A threonine on a loop of the target, a bacterial cupin domain protein, lay at the heart of this binding site, where an antibody Fv met it through both side chains and backbone. All structures here, and every judgment that a mutation strengthened, weakened or preserved binding, were computed rather than measured.

Target sequence: MRGFIQDIEELTVKNENFRQVLYTAKNCQLVLMALKPKEEIGAEVHTLDQFFRVEEGTGEAVLDGVRTPIRAGFAVVVPAGANHNIINTGKDPMKLYTLYSPPNHRDGVVHHTRAEAEADNEHFDGKTSELQLTNKDNGLQKS

Starting antibody: VH: QVQLVQSGAEVKKPGASVKVSCKAFGYTFEGYDYHWVRQAPGQGLEWVGWISFYNGRTNYAQKFQGRVTMTRDTSISTAYMELSRLRSDDTAVYYCARTPPSKLKLDIWGQGTMVTVSS VL: DIQMTQSPSSVSASVGDRVTIACRASESIYNLLNWYQQRPGKAPQLLIYATNKLQSGVPSRFSGSGSGTDFTLTINSLQPEDFATYYCQQASNLRLTFGGGTKLEIK

Backbone model:
């Protein structure tokens, strides 16, 4: 069976990595994120749409300079071109998952910390999770 | 090697249109957006607009609204910019450049296409 | 649109010198600033993104700093190949804008 079917709430709450790519399809990419207290994703503009769902914690979403408090259960939809940030303003970790449409990161990326993420110049290279599984099964693909 | 190759120089009269091509080599065309930036002789860089490779959405600088059209042909990994109702002050080198979807950094540039508009 | 102002418009320097180029944005762009080098007759090339991140292949003598509205490109120990025009570009808004450029000339 192709695709991804998992308990996303459980995976999100258990995640300790700043960023972890879970699944990359042609038109969307599922990613887990965790922010330590006072940590933020950082102000960013991208030319893709992005959905966030907060599973644990409290903080603020910033969209084009407008700050809105968020907590567990909140969704944030960032349309392409919006200047945005997600900030953990609480005393506990903020756990969230996000969907990019289209994909933004290289499939399989794990960034343990924000510093690691900022130092990595990776980006989506066109390779989906299903394509990479096929390449490993073939054994003939140049890596 | 990763590169963008643009079509050759064009000489046009005022009122005409020009269409510049930008073909990608050495990488997967998907996952990137394509921007167009121009530079008049002796002048700085001026952003014209961009097109999303995957769905064809565009955004243009205000001064070019109504005169520029950006398109792409995914089957040949090529982006296009067409500028209509040319004026002498449209004389410039036109560059295409790619960016990953985030950080809006123009990390690979084409060689440029000189467009000369003369009466 | 966000206006970007570079200074100086030109500078003369010698091989081995340190040069600093300033860029100011009309409103806060956080750390979302890129720098480009353009040698005569060539396309621009990305040097620095996100204020201080070096693009792959860029020598460590190039560095960037700043935040908010004020940014600086610094070139330590100038080399002959560094004589070019430098541009800043804001990445805080989809409608990209560039600074006016700073021409670095050999003294």
């Amino acid at each position: 069976m192709r695709g991804f079917i998992q308990d996303i709430e459980e995976l999100t709450v258990k995640n300790e990595n700043f960023r972890q790519v879970l699944y990359t399809a042609k038109n969307c990419q599922l990613v887990l994120m965790a922010l330590k207290p006072k940590e933020e994703i950082g102000a960013e503009v991208h030319t893709l749409d992005q959905f966030f769902r907060v599973e644990e914690g409290t903080g603020e979403a910033v969209l084009d300079g407008v700050r809105t408090p968020i907590r567990a259960g909140f969704a944030v939809v960032v349309p392409a071109g919006a200047n945005h940030n997600i900030i953990n303003t609480g005393k506990d970790p903020m756990k969230l998952y996000t969907l990019y449409s289209p994909p933004n990161h290289r499939d399989g990326v794990v960034h343990h910390t924000r510093a690691e993420a900022e130092a990595d110049n990776e980006h989506f290279d066109g390779k989906t999770s299903e394509l990479q599984l096929t390449n490993k099964d073939n054994g003939l693909q140049k890596s | 090697q990763v590169q963008l190759v643009q079509s050759g120089a064009e000489v046009k009269k005022p009122g005409a249109s020009v269409k510049v091509s930008c073909k990608a080599f050495g990488y997967t065309f998907e996952g990137y957006d394509y921007h167009w930036v121009r530079q008049a002789p002796g002048q700085g860089l001026e952003w014209v607009g961009w097109i999303s490779f995957y769905n064809g959405r565009t955004n243009y600088a205000q001064k070019f609204q109504g005169r520029v059209t950006m398109t792409r042909d995914t089957s040949i990994s090529t982006a296009y910019m067409e500028l209509s109702r040319l004026r002498s002050d449209d004389t410039a080198v036109y560059y295409c450049a790619r960016t990953p979807p985030s950080k809006l950094k123009l990390d690979i540039w084409g060689q440029g296409t000189m467009v000369t508009v003369s009466s | 649109d966000i206006q970007m102002t570079q200074s100086p418009s030109s500078v003369s320097a010698s091989v081995g010198d340190r040069v600093t180029i300033a860029c100011r944005a009309s409103e806060s762009i956080y750390n979302l600033l890129n720098w480009y080098q353009q040698r005569p007759g060539k396309a621009p090339q990305l040097l620095i993104y996100a204020t201080n991140k070096l693009q792959s292949g860029v020598p460590s003598r190039f560095s960037g700093s700043g935040s908010g509205t004020d940014f600086t490109l610094t070139i330590n120990s100038l080399q002959p190949e560094d004589f070019a025009t430098y541009y800043c570009q804001q990445a805080s808004n989809l409608r990209l804008t560039f600074g006016g450029g700073t021409k670095l000339e050999i003294k």

Antibody residues are marked HC (heavy chain) or LC (light chain) and numbered sequentially along each chain; unmarked residues belong to the target. The threonine, Thr47, was held by HC Asp33, HC Trp50 and the backbone of HC Pro101. Each design was made from the current lead, initially the starting antibody.

The first design put lysine in place of LC Leu32, a CDR-L1 residue that rested against Ala43 and Glu44. With this mutation introduced, binding was predicted to weaken greatly. No reliable pose emerged, but the lysine's charge probably could not make up for the leucine's packing, even beside a glutamate.

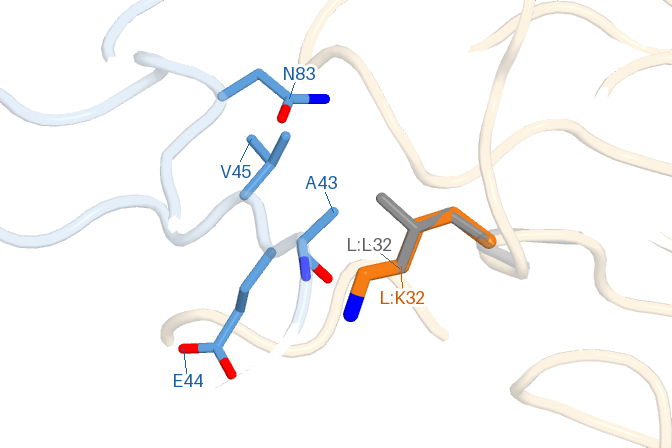
Lysine in place of LC Leu32, laid onto the earlier pose, with the old side chain gray, the new one orange, and target residues Ala43, Glu44, Val45 and Asn83 blue. The close-ups each come from a single predicted structure, whose polar contacts are dashed; only those that persist from model to model count as bonds in the text.

Next came asparagine in place of HC Tyr32, which lay against His123 and hydrogen-bonded to it, with aspartate in place of LC Ser92, which hydrogen-bonded to Asn83. Predicted binding with this pair worsened. The complex could not be modelled confidently, and disturbing either site might have been responsible.

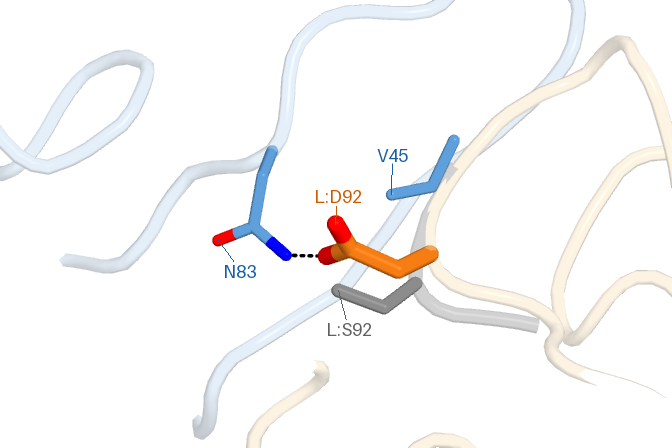
Aspartate in place of LC Ser92, with Val45 and Asn83.

Valine in place of LC Ala91 enlarged a CDR-L3 residue that only grazed Val45. What it did, basically, was leave predicted binding as it was, and it was not kept. The valine still only grazed Val45. Elsewhere the HC gained contacts with Pro102, Asn104 and Ala117 while LC Ser92 lost a hydrogen bond to Asn83, shifts that may have offset one another.

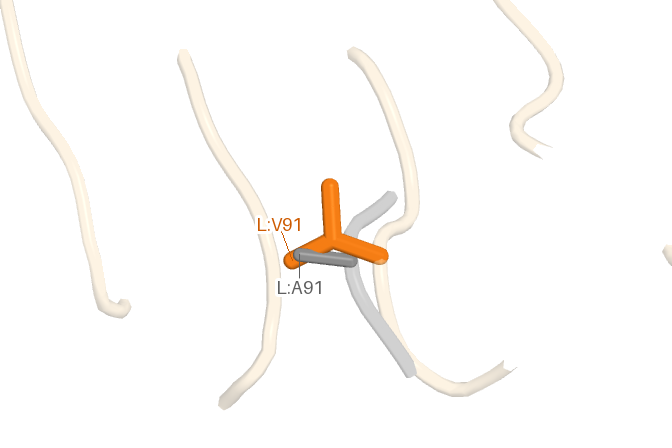
Valine in place of LC Ala91.

Aspartate in place of HC Arg57, which brushed Asp49 from CDR-H2, was paired with glycine in place of LC Ser92, the partner of Asn83. The computed verdict was strongly affinity-reducing. With no dependable structure, repulsion between the aspartates and loss of the serine hydroxyl both remained plausible causes.

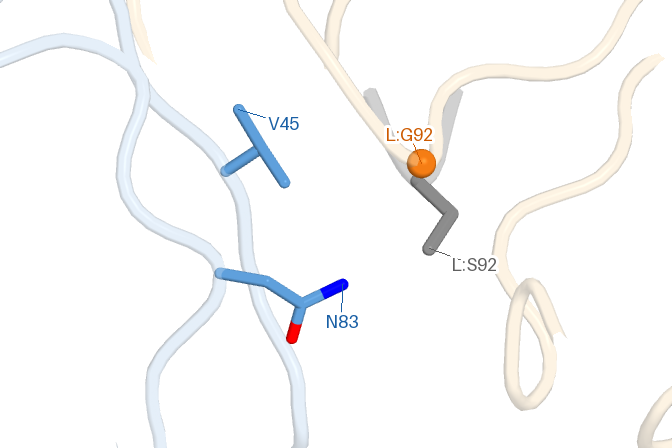
Glycine in place of LC Ser92, with Val45 and Asn83.

Valine in place of LC Leu32 shortened the side chain lying against Ala43 and Glu44. The substitution sharply reduced predicted affinity, and the pose was uncertain. Taken with the lysine result, this suggested that the position needed leucine's reach and shape as well as its nonpolar character.

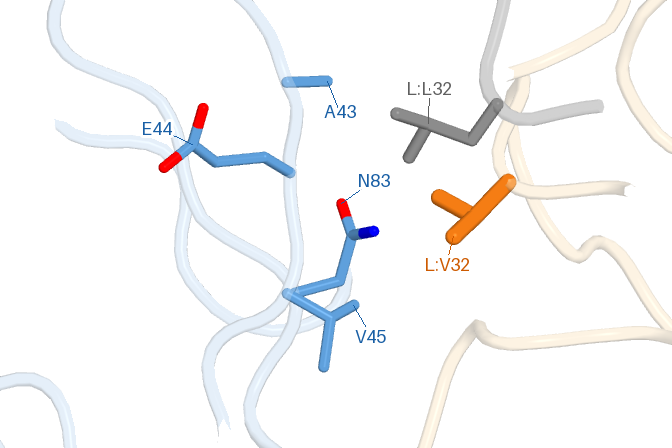
Valine in place of LC Leu32, with Ala43, Glu44, Val45 and Asn83.

Another design combined phenylalanine in place of HC Tyr54, which leaned on Pro102, with glycine in place of LC Ser92, beside Asn83. When both were introduced, modelled binding became much weaker, and no trustworthy pose resulted. Suspicion fell on the glycine, which this design shared with an earlier large loss, but it was never tested alone.

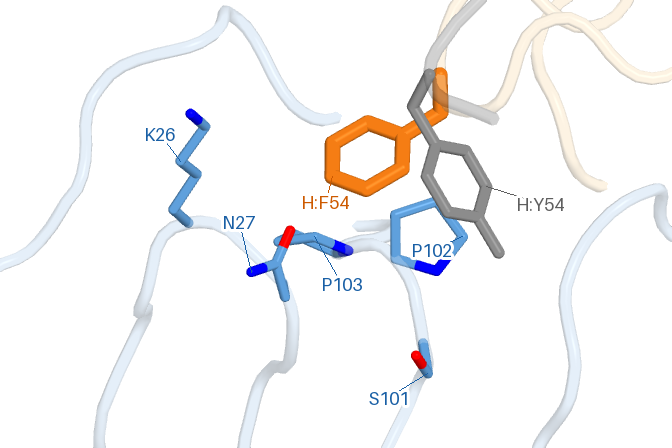
Phenylalanine in place of HC Tyr54, with Lys26, Asn27, Ser101, Pro102 and Pro103.

Phenylalanine in place of HC Asp33, a hydrogen-bond partner of Thr47, came with methionine in place of LC Tyr30, whose ring lay against Ala43 and Asn83. Binding with these mutations was predicted to worsen. The new contacts were unresolved, though losing either the polar bond or the flat aromatic surface could have explained the result.

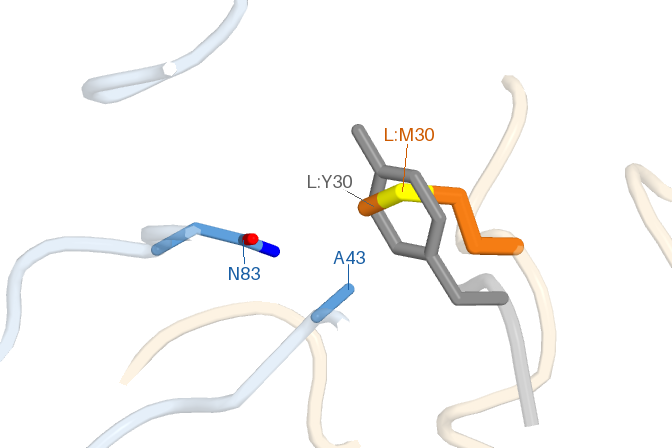
Methionine in place of LC Tyr30, with Ala43 and Asn83.

Asparagine in place of HC Ser102, which skimmed Glu44, Val45, His46 and Asn104, was tried with serine in place of LC Ala91, at the edge of Val45. Together they left expected binding essentially unchanged, and neither was carried forward. The asparagine settled against Asn104 and HC Phe53 against Pro102, apparently without net benefit.

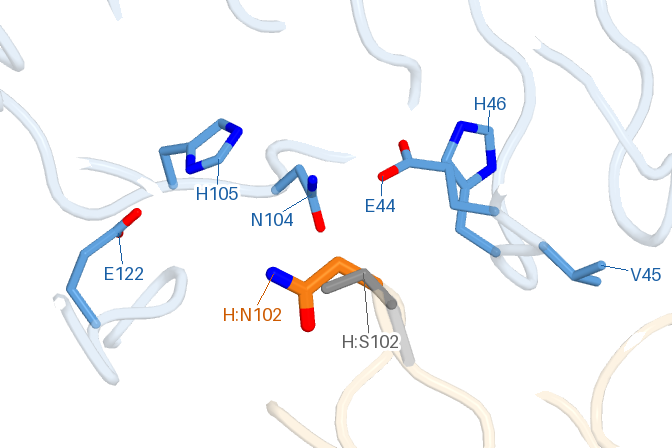
Asparagine in place of HC Ser102, with Glu44, Val45, His46 and Asn104 among its neighbours.

Glutamate in place of HC Lys103 reversed the charge of a CDR-H3 residue in slight contact with Val45. The prediction was affinity-enhancing, and this design became the current lead. The glutamate only brushed Val45 and Asn121, while LC Lys53 gained a hydrogen bond to the backbone of Glu118. The benefit may have been indirect, perhaps a better charge balance among the antibody's lysine-bearing loops.

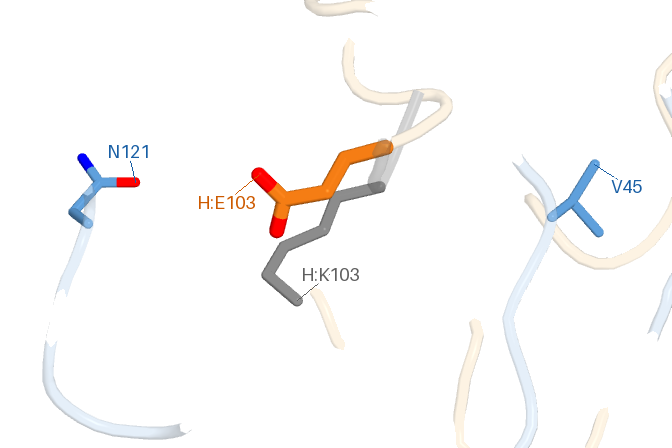
Glutamate in place of HC Lys103, with Val45 and Asn121.

Arginine in place of HC Glu103, near Val45 and Asn121, was then combined with glycine in place of LC Ala91, also near Val45. These substitutions greatly reduced predicted affinity and gave no reliable pose. The restored positive charge was a tempting explanation, but this design could not separate it from the glycine.

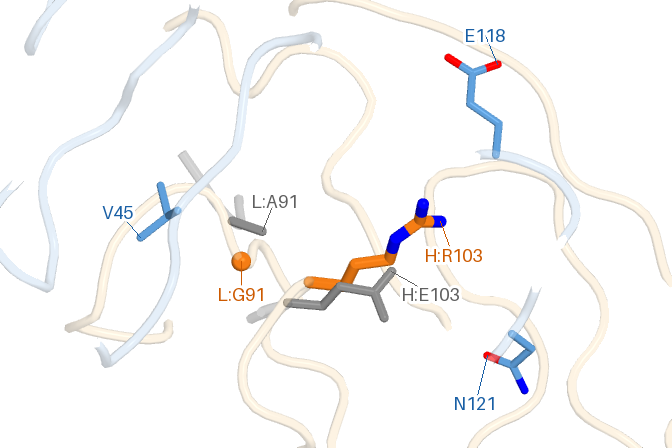
Arginine in place of HC Glu103 and glycine in place of LC Ala91, with Val45, Glu118 and Asn121.

Glycine in place of LC Ala91 was also tried alone, removing the methyl group at the position that grazed Val45. With it introduced, binding was expected to weaken severely, and the pose was again uncertain. The glycine was thus enough to explain the preceding loss, leaving the arginine's effect unknown. Since valine and serine had been tolerated, a side chain here probably helped CDR-L3 hold its shape.

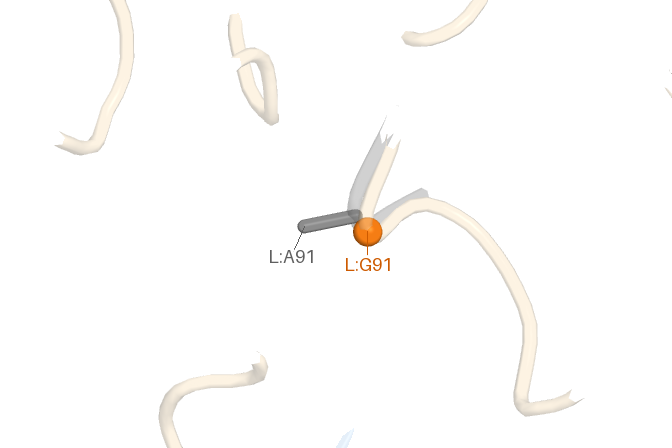
Glycine in place of LC Ala91.

Phenylalanine in place of HC Tyr34 removed a hydroxyl from a CDR-H1 residue with no lasting target contact. Predicted binding with this mutation improved, making it the current lead. The new ring made no steady contact either, but HC Tyr54 gained a hydrogen bond to Asn27, while HC Asp33 lost its packing against Thr47. A small loop adjustment was possible, though the contacts gave no clear explanation.

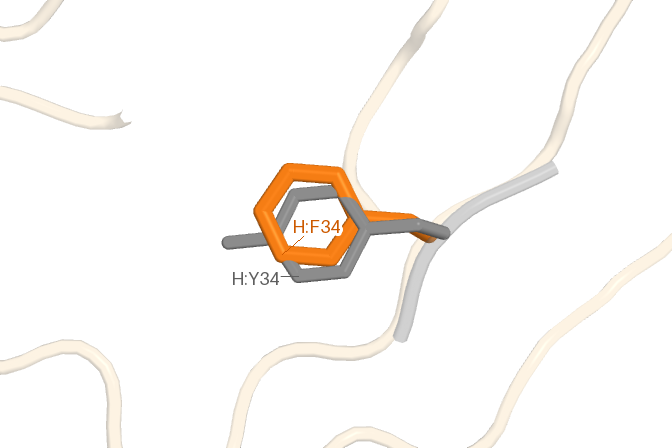
Phenylalanine in place of HC Tyr34.

Valine in place of HC Gly31 and glycine in place of HC Phe53 changed positions that had no consistent hold on the target. What the pair did was boost computed binding, and both joined the current lead. The valine lay against Phe124, while the new glycine made no steady contact. A nonpolar side chain meeting an aromatic ring was a plausible gain, but neither mutation was tested separately.

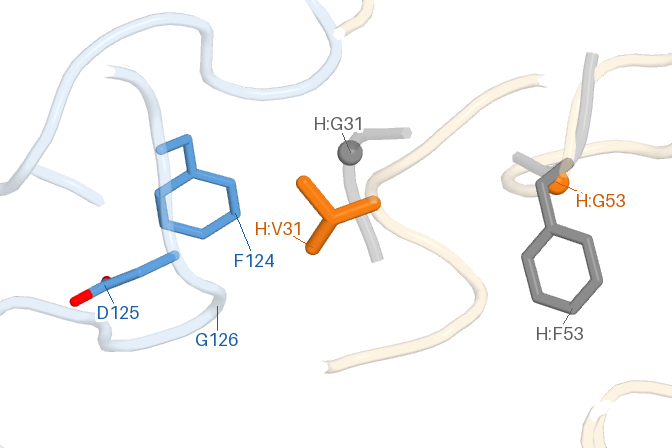
Valine in place of HC Gly31 and glycine in place of HC Phe53, with Phe124, Asp125 and Gly126.

Arginine in place of LC Asn31 lengthened a CDR-L1 residue that just reached Ala43. It was predicted to be roughly affinity-neutral and was not kept. The arginine found no stable partner on the target, suggesting that the original light touch mattered little.

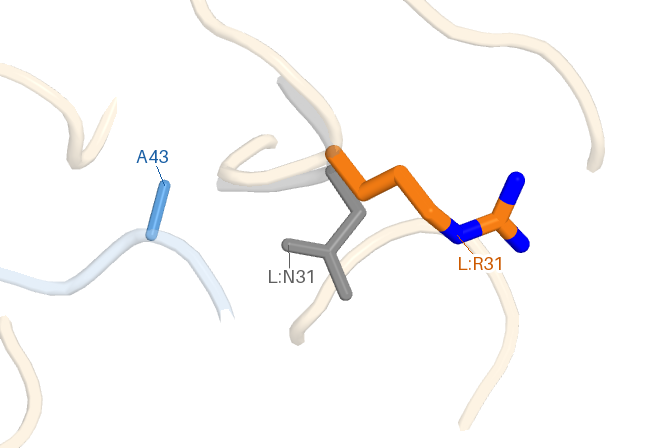
Arginine in place of LC Asn31, with Ala43.

Alanine in place of LC Thr51 trimmed a CDR-L2 residue without regular target contact. The substitution was about neutral for modelled affinity, so the current lead stood. Alanine did not engage the target either, and the loop presumably tolerated the smaller side chain.

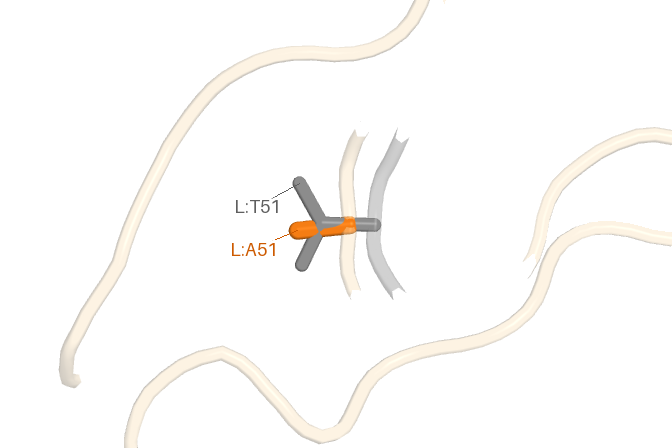
Alanine in place of LC Thr51.

Tyrosine in place of HC Phe34 restored the original residue at a position still lacking steady target contact. With the hydroxyl back, predicted binding stayed about the same, and phenylalanine was retained. The tyrosine found no lasting partner, although LC Leu94 gained packing against Val45 and Gly81. Phenylalanine's earlier advantage may have depended on its surroundings, since HC positions 31 and 53 had changed in the meantime.

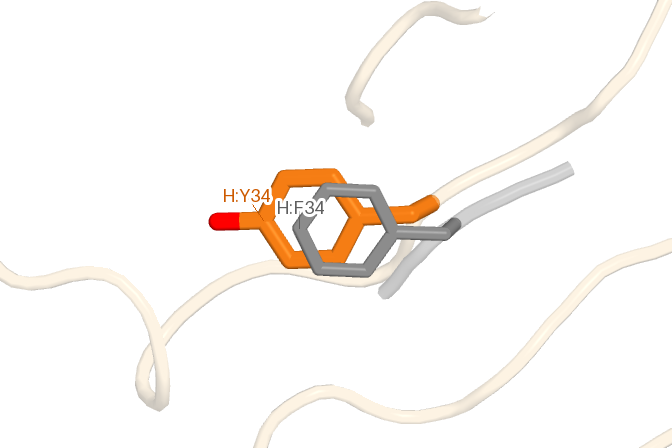
Tyrosine in place of HC Phe34.

Tryptophan in place of HC Glu103 put a large ring where glutamate had brushed Val45 and Asn121. Computed binding with it worsened, so glutamate stayed. The tryptophan only grazed Val45 and no longer reached Asn121, though LC Leu94 again met Val45 and Gly81. Glutamate's advantage over both lysine and tryptophan suggested that negative charge mattered more here than bulk.

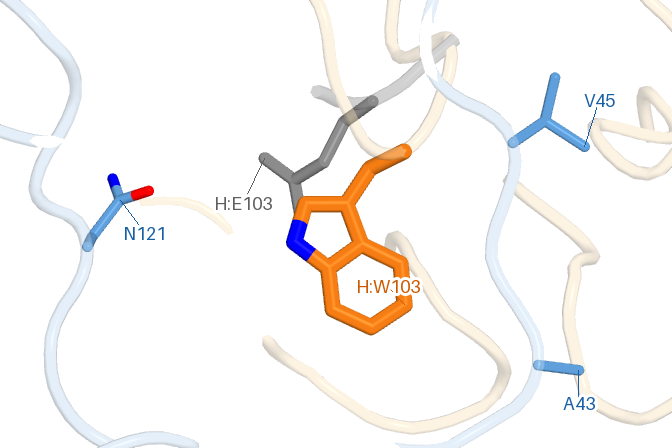
Tryptophan in place of HC Glu103, with Ala43, Val45 and Asn121.

The best design overall carried valine in place of HC Gly31, phenylalanine in place of HC Tyr34, glycine in place of HC Phe53 and glutamate in place of HC Lys103, with the LC unchanged. It was predicted to bind far better than the starting antibody, and its interface was modelled with confidence.

Final antibody: VH: QVQLVQSGAEVKKPGASVKVSCKAFGYTFEVYDFHWVRQAPGQGLEWVGWISGYNGRTNYAQKFQGRVTMTRDTSISTAYMELSRLRSDDTAVYYCARTPPSELKLDIWGQGTMVTVSS VL: DIQMTQSPSSVSASVGDRVTIACRASESIYNLLNWYQQRPGKAPQLLIYATNKLQSGVPSRFSGSGSGTDFTLTINSLQPEDFATYYCQQASNLRLTFGGGTKLEIK

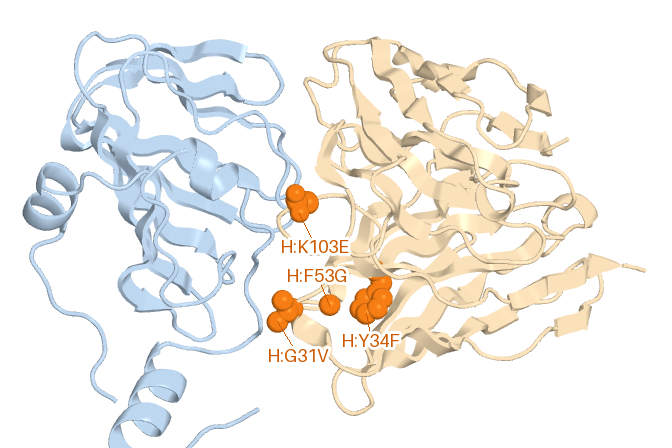
The whole final complex, with the target pale blue, the antibody pale orange, and side chains that differ from the start as orange spheres.

The predictions favored a binder that gripped this mostly loop-built site with hydrogen bonds and closely fitted side chains. At the centre, Thr47 took a polar partner in HC Asp33, an aromatic face in HC Trp50 and backbone hydrogen bonding from HC Pro101, while nonpolar HC Leu104 covered Val45. Along the stretch from Asn121 to Asp125, HC Lys105, HC Tyr32 and HC Thr28 hydrogen-bonded to Asn121, His123 and the Asp125 backbone respectively, with HC Pro100 against His123 and HC Val31 against Phe124. HC Tyr54 lay on Pro102 and bonded to Asn27. From the other chain, LC Tyr30 and LC Leu32 covered Ala43, LC Ser92 hydrogen-bonded to Asn83, and positively charged LC Lys53 formed a salt bridge with Glu118.

Among the variants tried, the predictions favored leucine at LC 32, a small side chain at LC 91, glutamate at HC 103, and valine at HC 31 together with glycine at HC 53. Either phenylalanine or tyrosine served at HC 34 in the final setting. They argued against lysine or valine at LC 32, glycine at LC 91 and tryptophan at HC 103. Less certainly, because these were changed only in pairs, they favored keeping the small hydroxyl side chain of LC Ser92, the acid of HC Asp33 and the interface tyrosines.